# Mutating a helical minibinder against Entamoeba SRP19

The target was the putative signal recognition particle 19 kDa protein (SRP19) of Entamoeba, possibly just one domain of it. The signal recognition particle helps deliver newly made proteins to the endoplasmic reticulum.

Target sequence: MATQQKVDTSRWIVIYPAYIDSELTIAQGRKVSKEVSVKQPNVFDLKKACETLKVNFVLEKQRYSRQQWVMGRVRIQLKDENGVNITSFKNRITLIRAVAESVKNAREEAAKAQPAKKVGKK

The site spanned strands, short helical stretches and loops, where many arginines and lysines lay among nonpolar side chains. The binder, 63 residues long, faced it with two helices.

Starting binder sequence: HLSEEEREFLIEEIRTLIYDIRFDIMDLIESGEKMSEEIFRQTMRMIEEDMKDLIRLIRLLLQ

All structures and binding outcomes here are computational predictions, and none was measured in an assay. Each round made one mutation in the working design, the best binder up to that point, and compared the result with it.

## Round 1: E49→Q

For E49→Q, predicted binding to the target held steady. In the binder's second helix, E49 had made a salt bridge and a backbone hydrogen bond with the target's R66. Glutamine lost both and only grazed the target's I26 and K31, while the binder's E12 and E13 picked up contacts elsewhere. The charge at position 49 therefore seemed dispensable. The mutation was not kept.

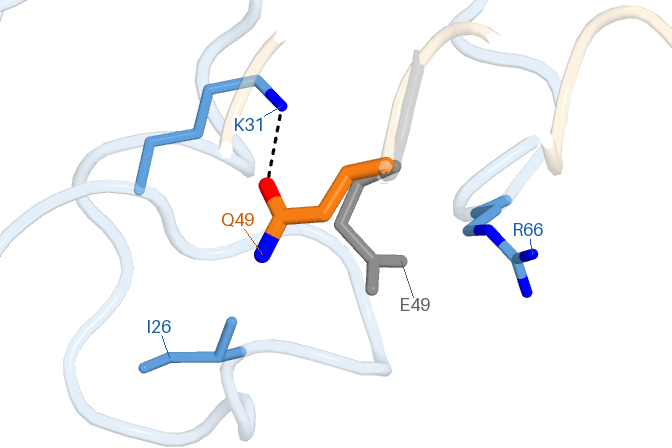
E49→Q near target residues I26, K31 and R66, with the old side chain in gray, the new one in orange and the target's residues in blue. Only one of the repeated predictions is pictured each time, with dashes for its possible hydrogen bonds; only those that persist from model to model count as bonds in the text.

## Round 2: Y19→H

Applied to the working design, Y19→H was binding-neutral in the prediction. Y19, in the first helix, had just brushed the target's S10. Histidine packed against the target's R11 and hydrogen-bonded to the backbone of R11 and W12. New hydrogen bonds can bring little net benefit when they replace bonds to water, which may have applied here. Tyrosine stayed.

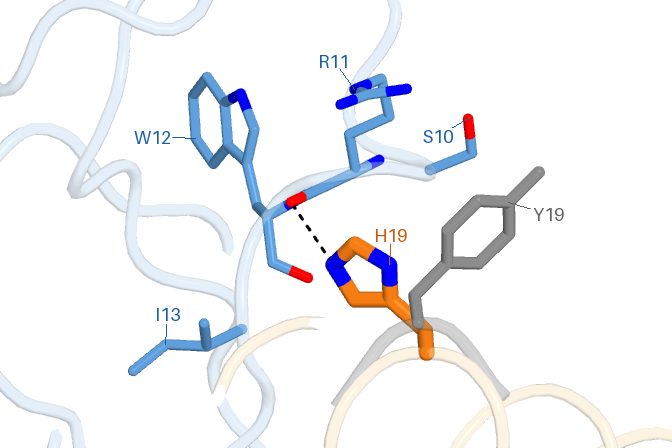
Y19→H beside target residues S10, R11, W12 and I13.

## Round 3: E49→F

Mutant E49→F showed greatly enhanced predicted binding. Phenylalanine gave up the salt bridge and hydrogen bond to the target's R66 and instead packed against R66 and A27. The binder's R56 also settled against R66, and its F9 reached the target's Q68.

An aromatic ring can lie along an arginine side chain while covering neighboring nonpolar surface. Since glutamine had removed the same charge without benefit, the gain probably came from this packing. The mutant became the working design.

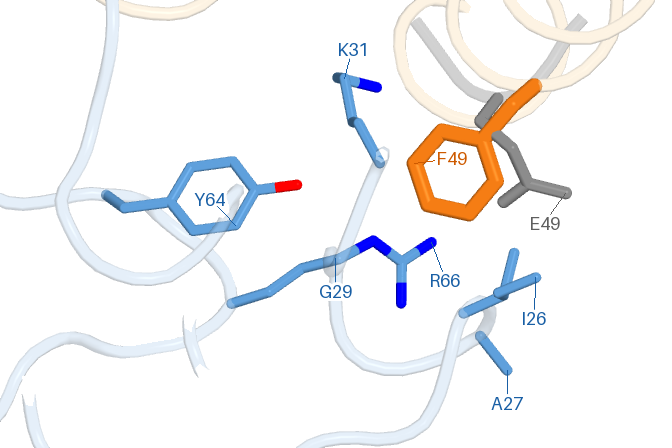
E49→F among target residues I26, A27, G29, K31, Y64 and R66.

## Round 4: M46→Q

With M46→Q, predicted binding was lower. From the second helix, M46 had packed against the target's K31, R92 and I93, whereas glutamine reached only K31. The binder's D27 and I39 also lost touch with the target's N91. Methionine's flexible, nonpolar chain likely suited a pocket lined by isoleucine and the hydrocarbon stems of basic residues better than an amide did. M46 was retained.

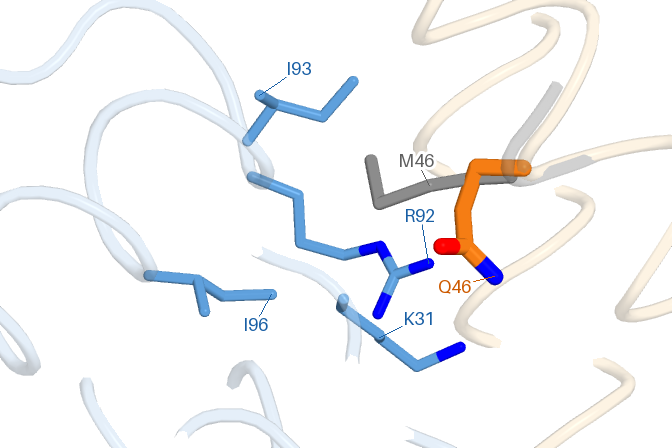
M46→Q with target residues K31, R92, I93 and I96.

## Round 5: L57→T

The L57→T mutation strongly disfavored binding in the model. L57, late in the second helix, had rested against the target's S65, which the shorter threonine hardly reached. The binder's E13 also lost its salt bridge to the target's R73. Leucine may have helped seat this end of the binder, and threonine's lower helix propensity could have added to the cost. The mutation was discarded.

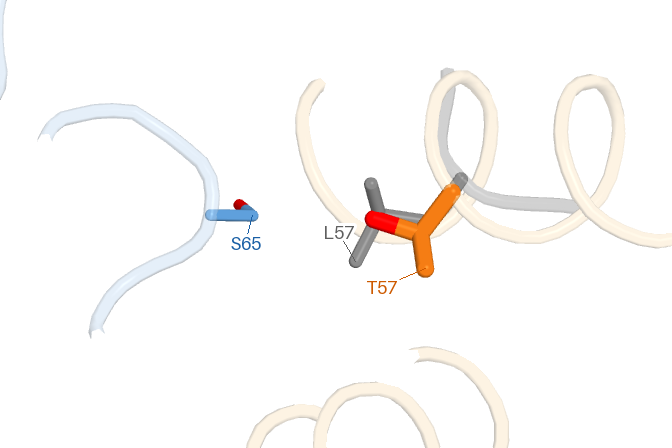
L57→T next to target residue S65.

## Round 6: D24→L

In mutant D24→L, predicted binding was sharply diminished. D24, in the first helix, had both packed against the target's R92 and formed a salt bridge with it. Leucine kept only the packing. Nearby, the binder's F23 shifted from the target's L78 and R92 toward R11, and its D27 lost a hydrogen bond to the target's N91. The charge pair appeared to hold this stretch of helix in place, so D24 stayed.

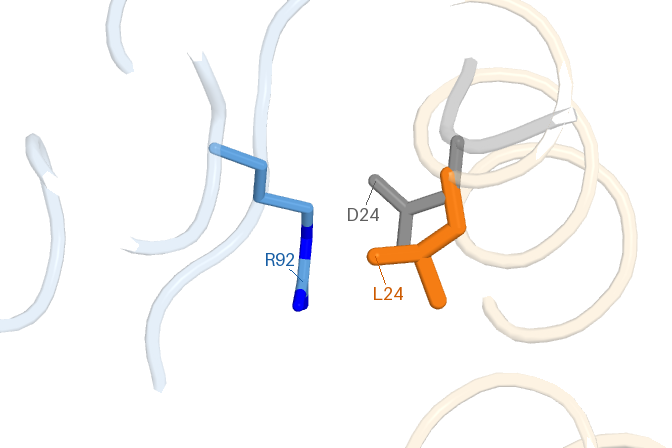
D24→L facing target residue R92.

## Round 7: I39→S

For I39→S, computed binding was much lower. Early in the second helix, I39 had packed against the target's N91 and I93. Serine kept only a faint contact with N91, and the hydrogen bond from the binder's D27 to that residue disappeared. A small polar side chain probably left the nonpolar surface of I93 poorly covered. Isoleucine was kept.

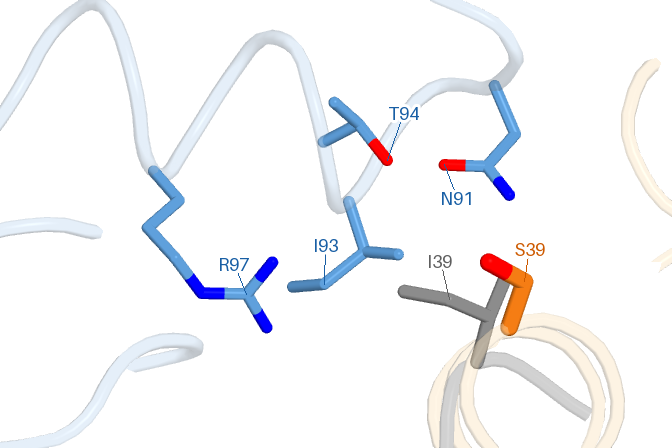
I39→S near target residues N91, I93, T94 and R97.

## Round 8: L57→M

Introduced into the working design, L57→M disfavored predicted binding. Like threonine, methionine barely met the target's S65, though the penalty was smaller. Methionine is nonpolar and comfortable in helices, so those properties alone did not seem to suffice. Both substitutions suggested that leucine's particular shape mattered, and L57 remained.

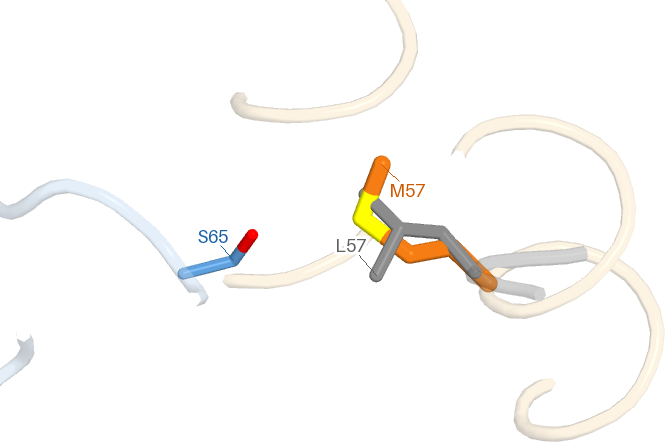
L57→M beside target residue S65.

## Round 9: E38→D

Mutant E38→D had enhanced binding in the prediction. Near the start of the second helix, glutamate and aspartate each formed a salt bridge with the target's R97, so the contacts did not explain the gain. One possibility is that the shorter side chain gave up less freedom of motion in making the same pair. D38 joined F49 in the working design.

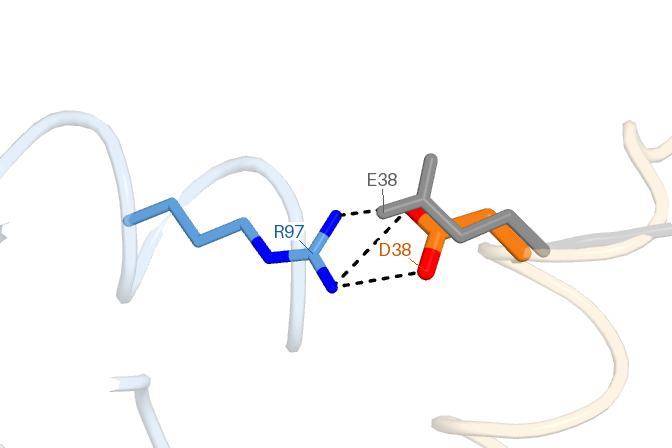
E38→D opposite target residue R97.

## Round 10: R56→Y

With R56→Y, expected binding was far lower. R56, in the second helix, had hydrogen-bonded to the target's S65 and packed against R66 despite their shared positive charge. Tyrosine made no lasting contact with the target. Arginine's reach and hydrogen bonding evidently outweighed any repulsion, a reason to check what else a residue does before removing a like-charge pair. R56 was retained.

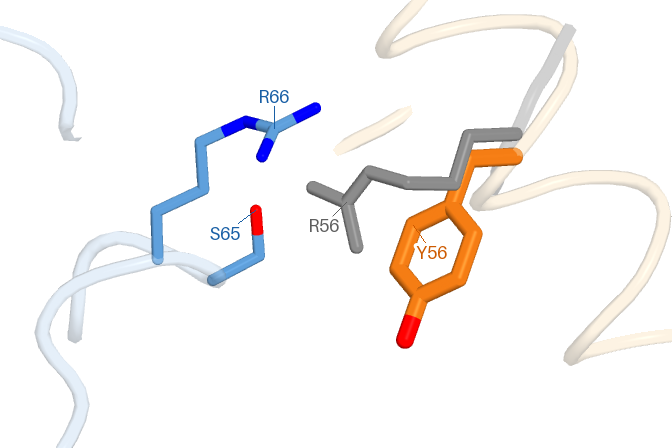
R56→Y near target residues S65 and R66.

## Round 11: E12→R

E12→R was predicted to be binding-neutral. E12, in the first helix, had formed salt bridges with the target's R73 and R75 and packed against Q62. Arginine lost the bridges but kept the packing and added a hydrogen bond to Q62. That bond may have compensated, or the bridges may have been worth little. The working design kept E12.

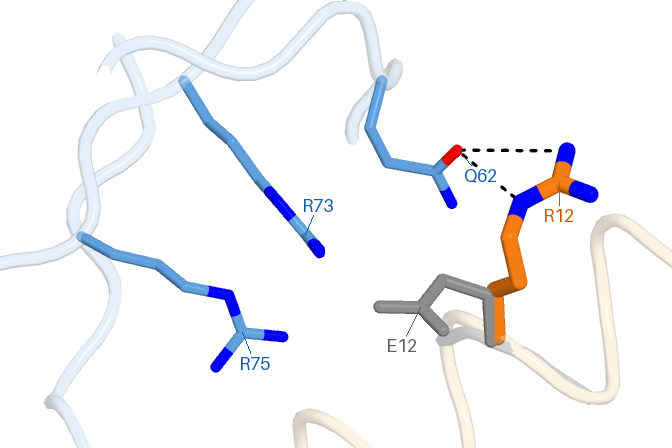
E12→R with target residues Q62, R73 and R75.

## Round 12: E30→D

In mutant E30→D, modelled binding was preserved. Toward the end of the first helix, E30 had reached the target's K79 to form a salt bridge, while the shorter aspartate found no stable partner. Charge pairs exposed to water often contribute little, and this one appeared to be such a case. The mutation was not adopted.

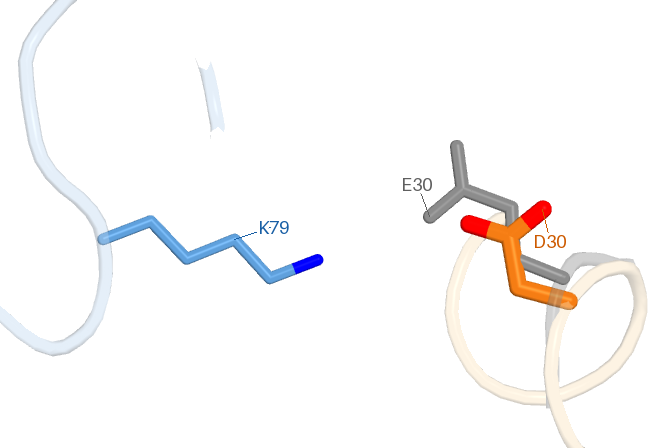
E30→D near target residue K79.

## Round 13: R22→Y

For R22→Y, predicted binding was lower. R22, in the first helix, had sat close to the target's like-charged R11. Tyrosine removed that pairing but made no consistent contact of its own. Meanwhile, the binder's F23 left the target's L78, K79 and R92 for R11. A similar shift had accompanied D24→L, suggesting that the displaced F23 was the cost. R22 stayed.

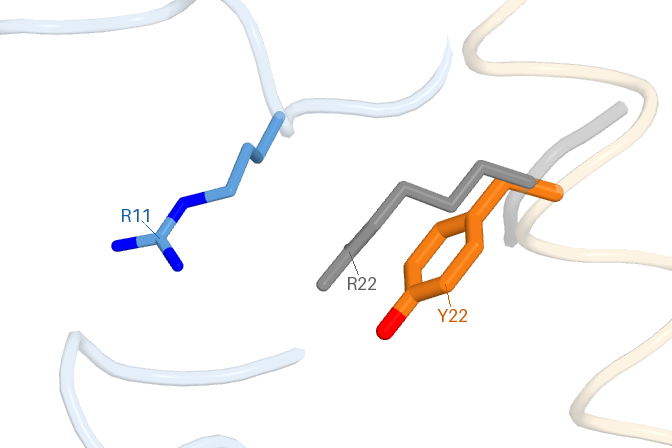
R22→Y beside target residue R11.

## Round 14: M35→L

Applied to the working design, M35→L disfavored computed binding. In the loop between the binder's helices, both side chains only skimmed the target's N91, so the direct contacts offered no explanation. The binder's Q42 did lose its packing against the target's I93, hinting that leucine had altered how the second helix was seated. Methionine was kept.

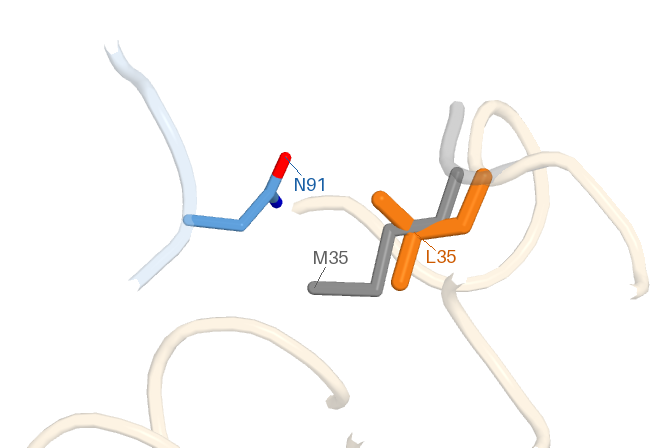
M35→L near target residue N91.

## Round 15: R22→T

Mutant R22→T left predicted binding essentially intact. Like tyrosine, threonine ended the like-charge pairing with the target's R11 and formed no steady contact, but this time the binder's F23 stayed put. Arginine thus seemed neither necessary nor harmful here, and tyrosine's penalty more likely came from its bulky ring. The working design was unchanged.

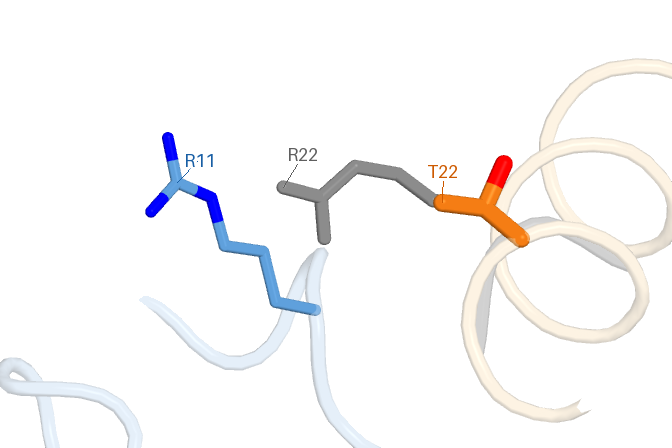
R22→T beside target residue R11.

## Round 16: F9→R

With F9→R, predicted binding was higher. Early in the first helix, F9 had packed against the target's Q62, R63, S65 and Q68. Arginine exchanged all of this for a backbone hydrogen bond with Q62. The binder's E13 gave up its bonds to the target's Y16, Q62 and R73 and gained one to S65, while the binder's E12 and D20 packed against the target's R73 and I13, respectively.

These trades did not clearly account for the gain, although a polar side chain may have suited this polar loop and let the helix settle differently. R9 was carried forward.

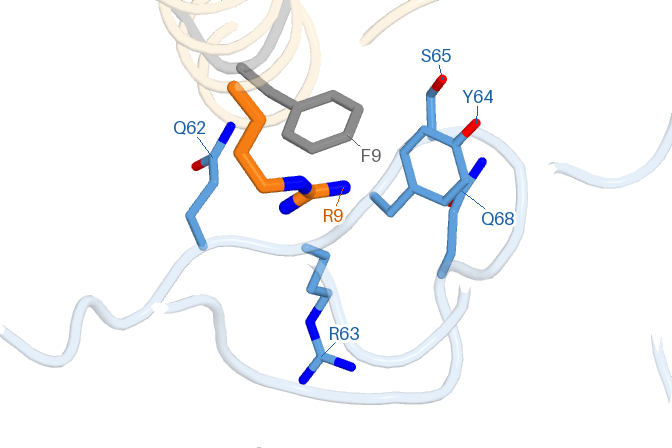
F9→R along target residues Q62, R63, Y64, S65 and Q68.

## Round 17: Y19→W

The model found Y19→W binding-neutral. By this stage the binder's Y19 packed against the target's R11, and tryptophan did the same, although the packing newly gained by the binder's E12 and D20 was lost. Together with histidine, this suggested that the position accepted rings of different sizes without a clear preference. Y19 remained.

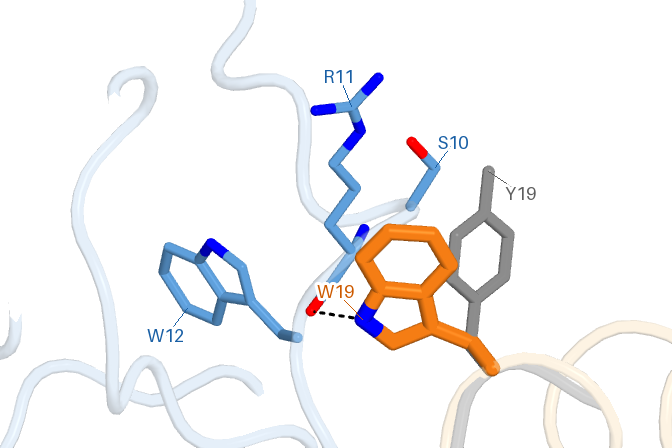
Y19→W next to target residues S10, R11 and W12.

## Round 18: S31→E

In mutant S31→E, predicted binding was preserved. Neither side chain, at the end of the first helix, held a contact with the target. Farther away, the binder's D20 formed a salt bridge with the target's R92, to no evident benefit. Extra negative charge without a partner seemed to offer little, even against this basic surface. The mutation was not kept.

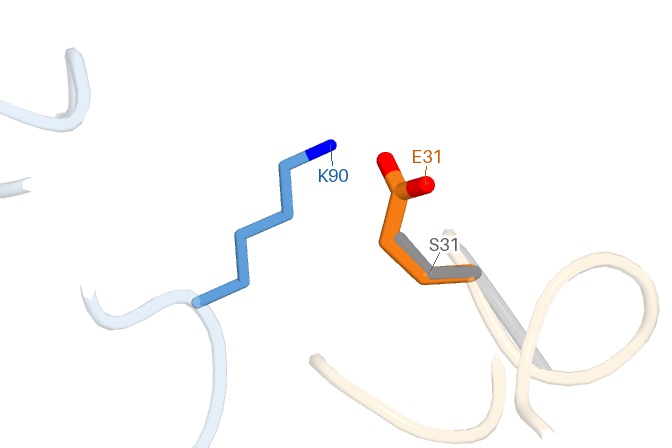
S31→E in the vicinity of target residue K90.

## The resulting design

The best design carried F9→R + E38→D + E49→F. Its predicted binding was far better than that of the starting binder, and its interface was modelled with confidence. E49→F had produced the largest step.

Final binder sequence: HLSEEERERLIEEIRTLIYDIRFDIMDLIESGEKMSEDIFRQTMRMIEFDMKDLIRLIRLLLQ

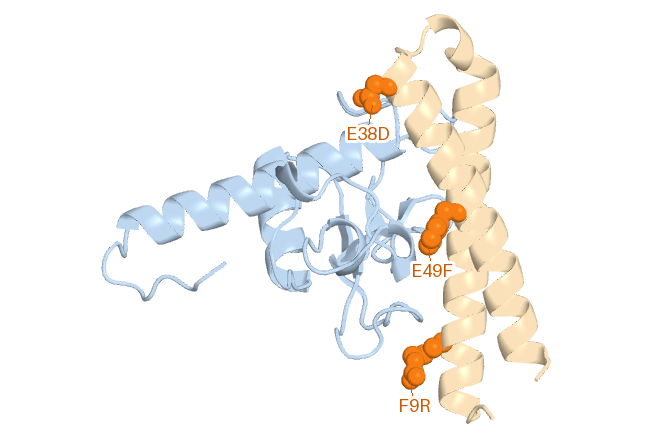
The final complex, with the target in pale blue, the binder in pale orange and the side chains that differ from the start as orange spheres.

## What this target wants from a binder

The predictions favored nonpolar packing along the binder's second helix: an aromatic ring at position 49 against the target's A27 and R66, methionine at 46 against K31, R92 and I93, and isoleucine at 39 against N91 and I93. Leucine at 57 and methionine at 35 were also preferred to their replacements, although neither was a prominent contact in the final model. The binder's F23 was never mutated, but predicted binding fell when it moved away from the target's L78 and R92.

Charges were favored at particular spots: aspartate at 24 for the target's R92, aspartate over glutamate at 38 for R97, arginine at 56 for S65 and R66, and arginine over phenylalanine at 9, beside Q62. The binder's D50 and D53 also held salt bridges, though their value went untested. Binder positions 12, 19, 30 and 31 tolerated the substitutions tried.

The predictions argued against small or polar replacements at 39, 46 and 57, against losing the acid at 24, and against tyrosine at 22 or 56. Above all, they favored a well-fitted side chain over simply matching every positive charge on the target with a negative one.